# Side-chain edits in a nanobody modelled against a HicA family toxin

The target is a bacterial type II toxin-antitoxin system HicA family toxin.

Target sequence: MSALRKLYERIKNNPNQVRFDELRKLLLRAGFKERQPGKGSSHYTYVKGGKLVTVPKHSKPVKAAYVKQVIKALEGELPDE

Starting nanobody, numbered sequentially along the chain: QVQLQESGGGLVQAGGSLRLSCAKSGRTSGTIAVGWFRQAPGKEREFVAAILWSDGYTNYADSVKGRFTILRDKGMNTAYLQMNSLEPEDTAVYYCAAIVLDRAAATEYTFWGQGTQVTVSS

Here is the predicted structure of the unmutated complex.
Amino acid sequence: MSALRKLYERIKNNPNQVRFDELRKLLLRAGFKERQPGKGSSHYTYVKGGKLVTVPKHSKPVKAAYVKQVIKALEGELPDE
Amino acid sequence: QVQLQESGGGLVQAGGSLRLSCAKSGRTSGTIAVGWFRQAPGKEREFVAAILWSDGYTNYADSVKGRFTILRDKGMNTAYLQMNSLEPEDTAVYYCAAIVLDRAAATEYTFWGQGTQVTVSS
Repeated sequence: MSALRKLYERIKNNPNQVRFDELRKLLLRAGFKERQPGKGSSHYTYVKGGKLVTVPKHSKPVKAAYVKQVIKALEGELPDE
Repeated sequence: QVQLQESGGGLVQAGGSLRLSCAKSGRTSGTIAVGWFRQAPGKEREFVAAILWSDGYTNYADSVKGRFTILRDKGMNTAYLQMNSLEPEDTAVYYCAAIVLDRAAATEYTFWGQGTQVTVSS
């Protein structure tokens, strides 16, 4: 199991205490394109094909609701091994 | 809630062009993205193109790259799909759809138009 797949499974199994950079790593490695936040927003947008997910960038862990949305967007987007 | 209405479909010869429109009305604030999808008879609905509403970033399915262009006019609350070099395989019902940010994170196209038929004859 690749390091990327291991990170995905760990976050899927425990979506608490997940940092922005961990989600960003998964999304970028899965081929999502990052877009900077709009004015006055902390939300980065990640786009691949018909999939889109937003993630706020903070020094604190990302709320589990966003983590779960990222995990859902990554379904089928990571190599099996 | 946002309402979407497609227009501009019709019958066109292979090699021809069409321009579809998707008018947004109702509660249009908070639009993150507008996308176009299509469904041919007996097939699953497939992604065609999307545009981020704020900065105009575009993304296309491989099958339409170089032939189709998605555009938006924020003032008119309208997205467009310019379809050039049409092929019979492009025949489908075309749907526009929107992702709208509400109080929760939005990652899904939850608002859909009724569709417009595009038929490309050889």

All structures and effects on binding here are computational judgements drawn from predicted complexes, not measurements.

## 1. Y57H and N59D

Both edits fall in the binder's CDR2, where Y57 rests against target K33 and R35, and N59 hydrogen-bonds to the backbone of target G49. The mutant is predicted to underperform its parent, the starting design. It has no reliable pose. Histidine offers less surface than tyrosine and aspartate lacks asparagine's hydrogen-bond donor, so either edit could be responsible.

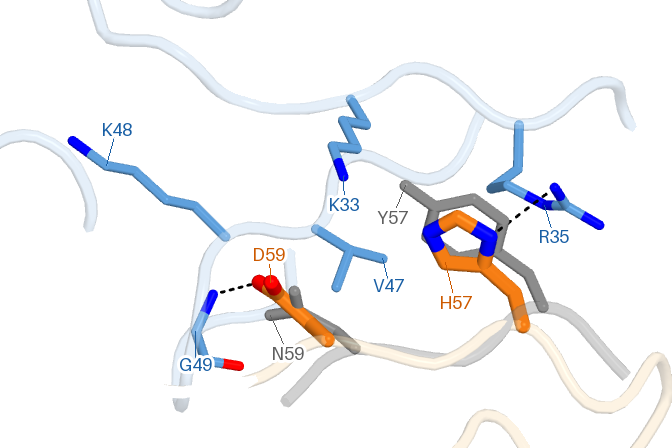
Y57H and N59D near target K33, R35 and G49, with old side chains gray, new ones orange and target residues blue. These views use one predicted model apiece and draw its polar contacts as dashes; the text goes by what most predictions agree on, which may be fewer bonds.

## 2. D55G and T107E

The binder's D55, in CDR2, forms a salt bridge with target R35, while T107, in CDR3, hydrogen-bonds to target Q69. Predicted engagement is reduced relative to the parent, and the binder cannot be placed with confidence. Glycine cannot supply the salt bridge, a plausible cost, though the longer, charged glutamate may also fit poorly.

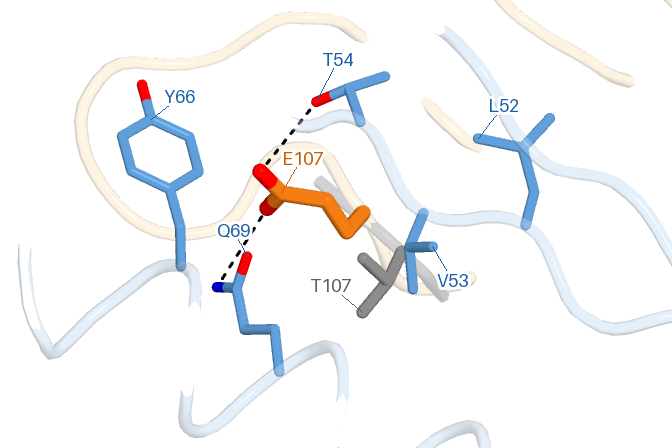
T107E beside target T54, Y66 and Q69.

## 3. Y57Q

This edit alone replaces the binder ring lying against target K33 and R35. It seems to hurt predicted binding, and the pose is again uncertain. A flexible amide probably cannot replace the flat surface that an aromatic ring offers long, basic side chains.

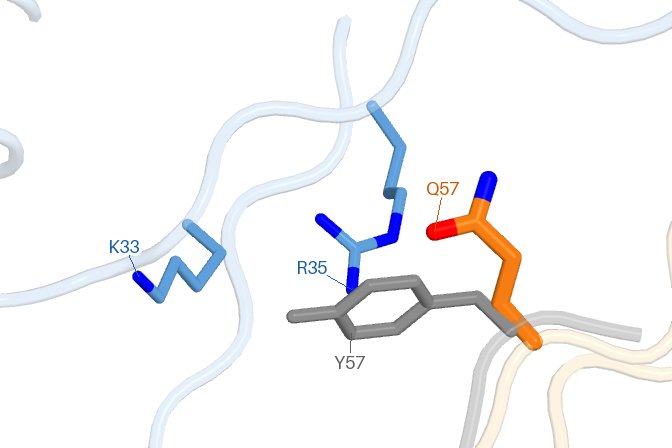
Y57Q beside target K33 and R35.

## 4. I32F

In CDR1, the binder's I32 touches L52 on a target strand. Introducing phenylalanine leaves predicted affinity about level, and the parent stays. F32 finds no consistent partner. Binder L52 and I99 lose contacts, while binder L101 reaches target T54 and binder Y109 meets target L52, so losses and gains may cancel.

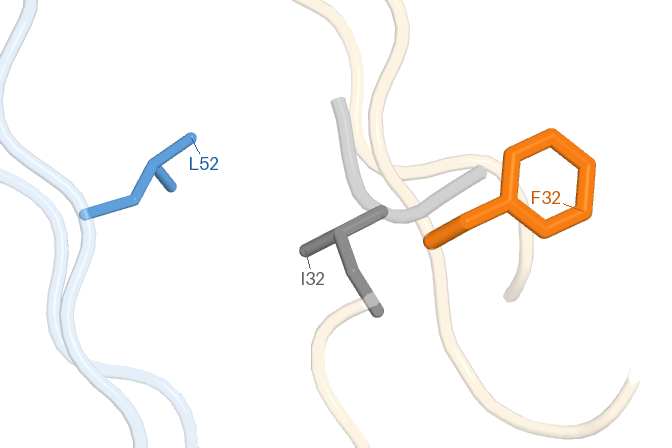
I32F beside target L52.

## 5. Y57F

This edit strips the hydroxyl from the binder tyrosine facing target K33 and R35. The result is predicted parity, and tyrosine is retained. F57 keeps those contacts and also reaches target V47. Set beside Y57Q, this suggests that the ring matters more than its hydroxyl.

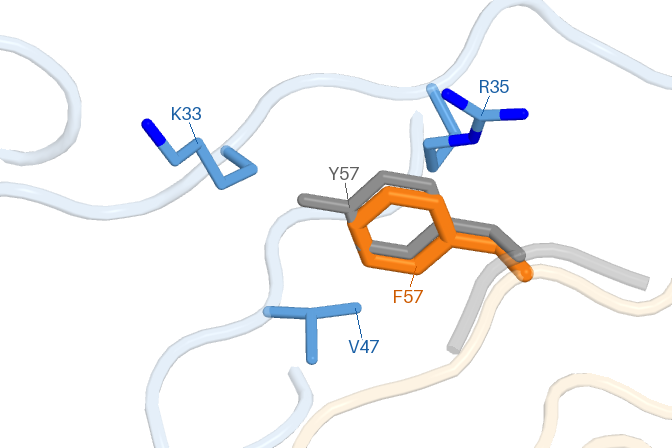
Y57F among target K33, R35 and V47.

## 6. R103P, A105R and Y109K

In the binder's CDR3, R103 has no regular partner, A105 sits against target Y66, and Y109 grazes target G50. Predicted affinity goes down, with no dependable pose. Proline may restrict the loop, or the new positive charges may sit badly near a basic target, but their effects cannot be separated.

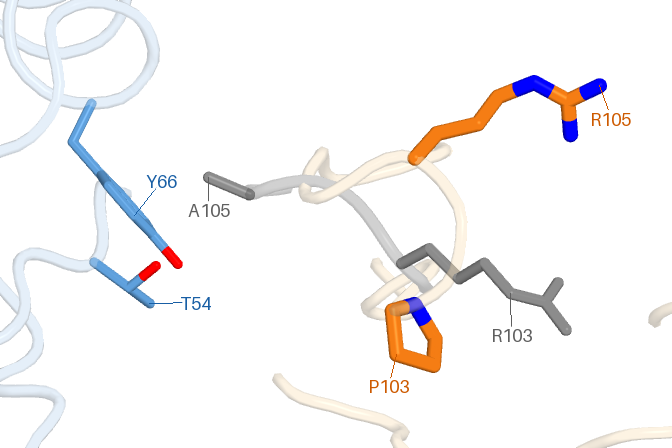
A105R and R103P near target T54 and Y66, with the mutant laid onto the parent's pose.

## 7. A105D

An acid replaces the binder alanine touching Y66 on a target helix. The mutant's predicted binding parallels the parent's, so the edit is not kept. D105 only brushes target A65, Y66 and Q69, suggesting that close packing here is dispensable.

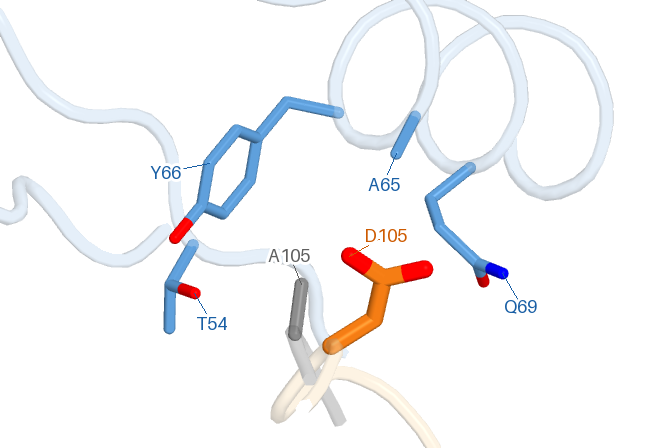
A105D near target A65, Y66 and Q69.

## 8. S54H and E108Q

The binder's S54, in CDR2, makes no lasting contact, whereas E108, in CDR3, forms a salt bridge with target K72. Predicted engagement improves, and this mutant becomes the parent. H54 hydrogen-bonds to the backbone of target Q36 and leans on G38 in the same loop, while binder Q108 only skims target Q69 and K72. The new loop contact may outweigh the lost salt bridge, though neither edit is tested alone.

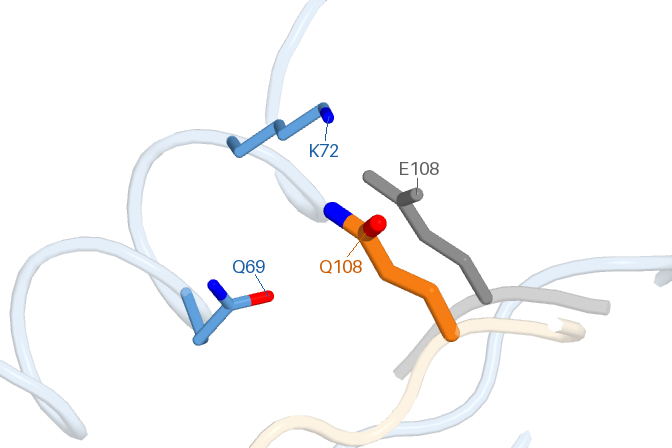
E108Q beside target Q69 and K72.

## 9. I99V, R103E and A105R

Within the binder's CDR3, I99 contacts target L52, R103 remains unpartnered, and A105 lies against target Y66. Together the edits seem to help predicted binding, and all are carried forward. The contacts do not explain why: V99 just reaches target L52, E103 grazes target H43 and Y66, and R105 has no stable partner. A105R also appeared in mutant 6, so its effect may be small or depend on context.

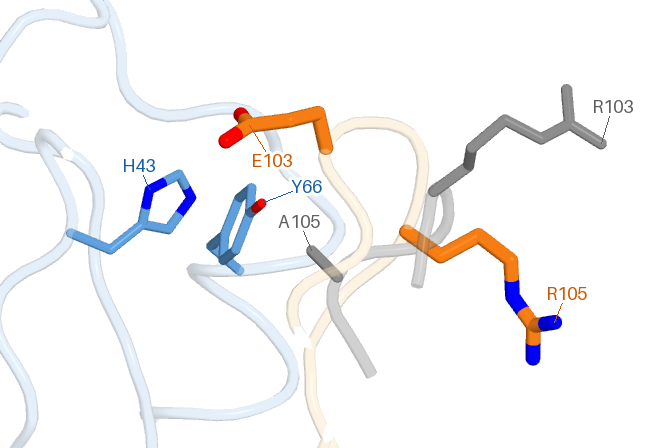
A105R and R103E near target H43 and Y66.

## 10. R105M and A106I

The binder's R105 is not engaged, and its neighbour A106 touches target Q69. Introducing these hydrophobic residues keeps predicted affinity about the same, and the parent stands. M105 lies against target K63 and Y66, with a backbone hydrogen bond to Q69, which I106 now hardly reaches. Binder V99 also settles against target L52. Added contacts evidently need not improve the prediction.

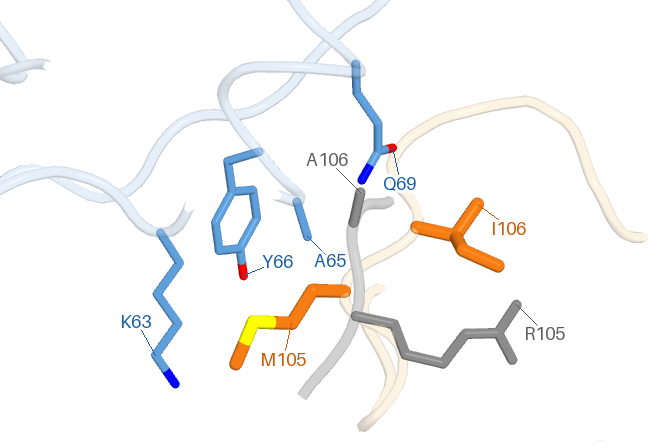
R105M and A106I beside target K63, A65, Y66 and Q69.

## 11. T107V

The binder's T107 now rests on target T54, and this edit exchanges its hydroxyl for a methyl. The outcome is parity in predicted affinity, so threonine stays. V107 makes only glancing contact with target L52, against which binder V99 draws closer. The hydroxyl appears unnecessary in this parent.

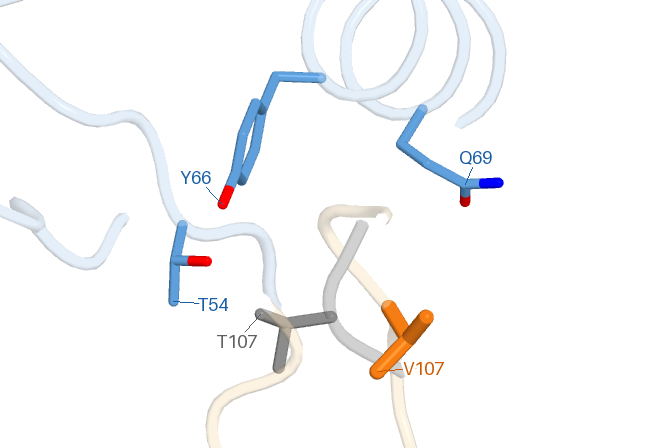
T107V near target T54, Y66 and Q69.

## 12. D55G and Y109K

Binder D55 still pairs with target R35, while binder Y109 has no persistent contact. Predicted affinity falls sharply, and no trustworthy pose emerges. D55G is shared with mutant 2, which points to the missing salt bridge, but Y109K is shared with mutant 6, so these results alone cannot assign the loss.

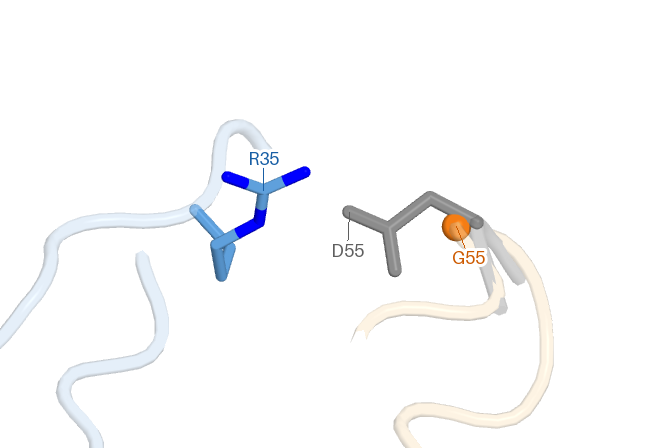
D55G beside target R35, with the mutant laid onto the parent's pose.

## 13. H54R

The binder's H54 hydrogen-bonds to the backbone of target Q36 and lies along P37 and G38. The arginine mutant is predicted to underperform the parent. R54 preserves the hydrogen bond and the G38 contact but loses P37. A compact ring probably fits this loop better than a long, charged chain.

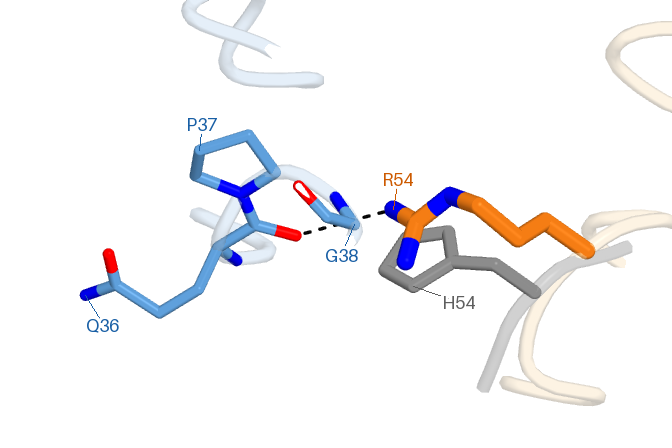
H54R beside target Q36, P37 and G38.

## 14. V99L and L101F

In the binder's CDR3, V99 lightly touches target L52 and L101 sits against target H43. Predicted engagement is reduced relative to the parent. L99 and F101 both contact their predecessors' partners, and binder L52 newly meets target L52. The contacts offer no explanation, although the added bulk may strain the loop.

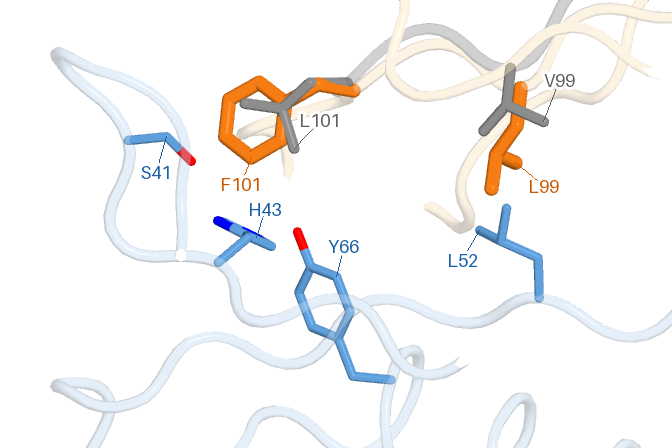
L101F and V99L near target S41, H43, L52 and Y66.

## 15. I32V and Y109K

Binder I32 contacts target L52, and binder Y109 remains unengaged. The pair seems to help predicted binding and yields the new parent. V32 touches target L52 and T54, while K109 has no steady partner. Binder Q108 now rests against target L52 and hydrogen-bonds to the backbone there and at T54. Either edit may allow this closer approach to the strand. Since Y109K is tolerated here, D55G becomes the likelier cause of the loss in mutant 12.

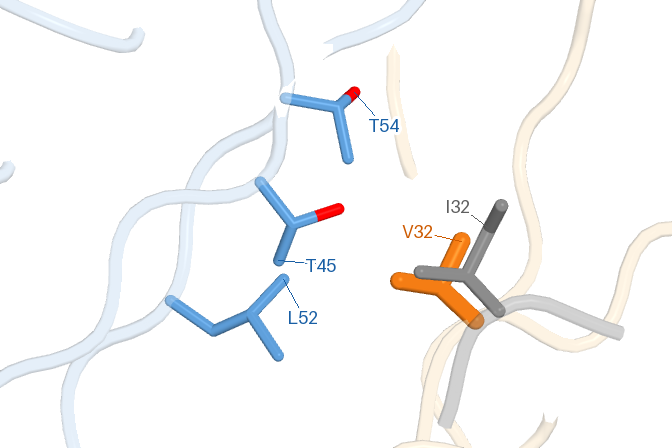
I32V among target T45, L52 and T54.

## 16. L52V

The binder's own L52, in CDR2, lies against target R35 and T45. Introducing valine raises predicted affinity, and the edit is kept. V52 only brushes target R35, T45 and V47. Binder V32 gains target T45, and binder Y57 trades target V47 for K33, while binder Q108 loses its side-on contact with target L52. The shorter side chain may let its neighbours settle more comfortably against the strands.

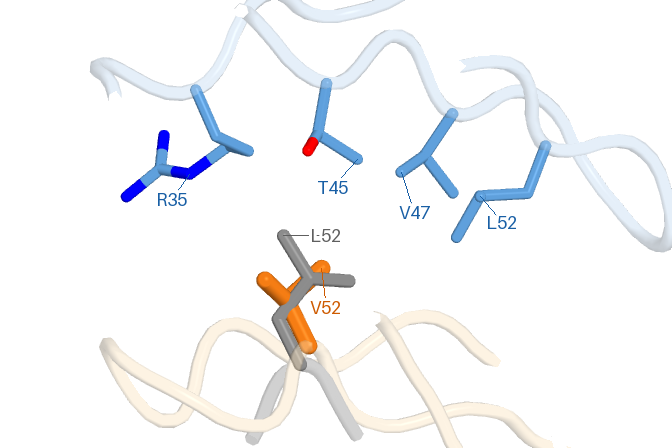
Binder L52V near target R35, T45, V47 and L52.

## 17. A106S

This edit adds a hydroxyl to binder A106, which now touches target K63 and Y66. Predicted affinity shows parity, and alanine is retained. S106 hydrogen-bonds to target K63 and still meets Y66, while binder L101 gains target T54. The new bond may merely replace bonds to water.

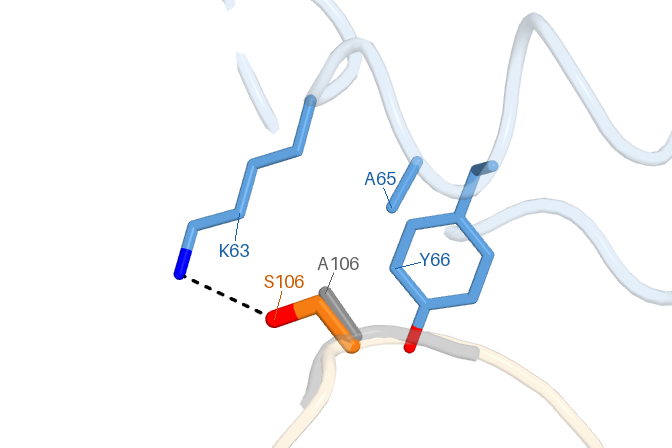
A106S beside target K63, A65 and Y66.

## What the predictions favor

Mutant 16 is the best design overall, carrying I32V, L52V, S54H, I99V, R103E, A105R, E108Q and Y109K. Its modelled interface is confident, and its predicted binding is far better than that of the starting design.

Final sequence: QVQLQESGGGLVQAGGSLRLSCAKSGRTSGTVAVGWFRQAPGKEREFVAAIVWHDGYTNYADSVKGRFTILRDKGMNTAYLQMNSLEPEDTAVYYCAAVVLDEARATQKTFWGQGTQVTVSS

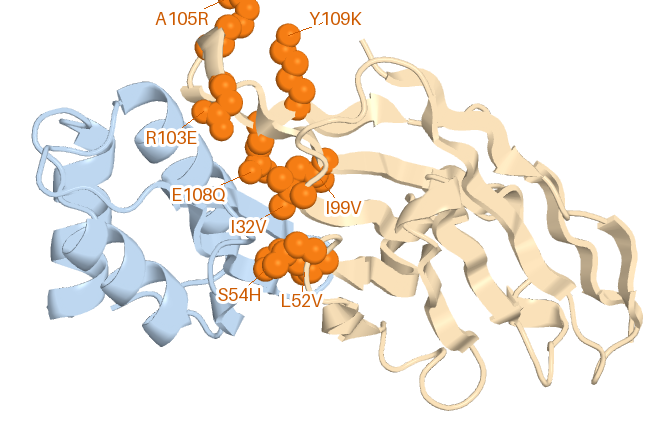
The final complex, with the target pale blue, the binder pale orange and side chains that differ from the start as orange spheres.

In CDR2, the predictions favor an aromatic ring at 57 against target K33 and R35, aspartate at 55 opposite R35, and histidine at 54 along the target's Q36–G38 loop. Binder N59 hydrogen-bonds to the backbone of target G49, while the framework's F37 and F47 cover the target's G49–G50 loop.

The target strands bearing T45 and L52 appear to suit modest hydrophobic side chains: valine at binder 52 and, with less direct evidence, at 32 and 99. Binder L101 meets target H43, and Q108 supplies a neutral amide for the backbone of target L52 and T54. Binder positions 105 to 107 tolerate several substitutions without predicted gain.

The predictions argue against glutamine at binder 57, arginine at 54, enlarging 99 and 101 together, and probably removing the acid at 55.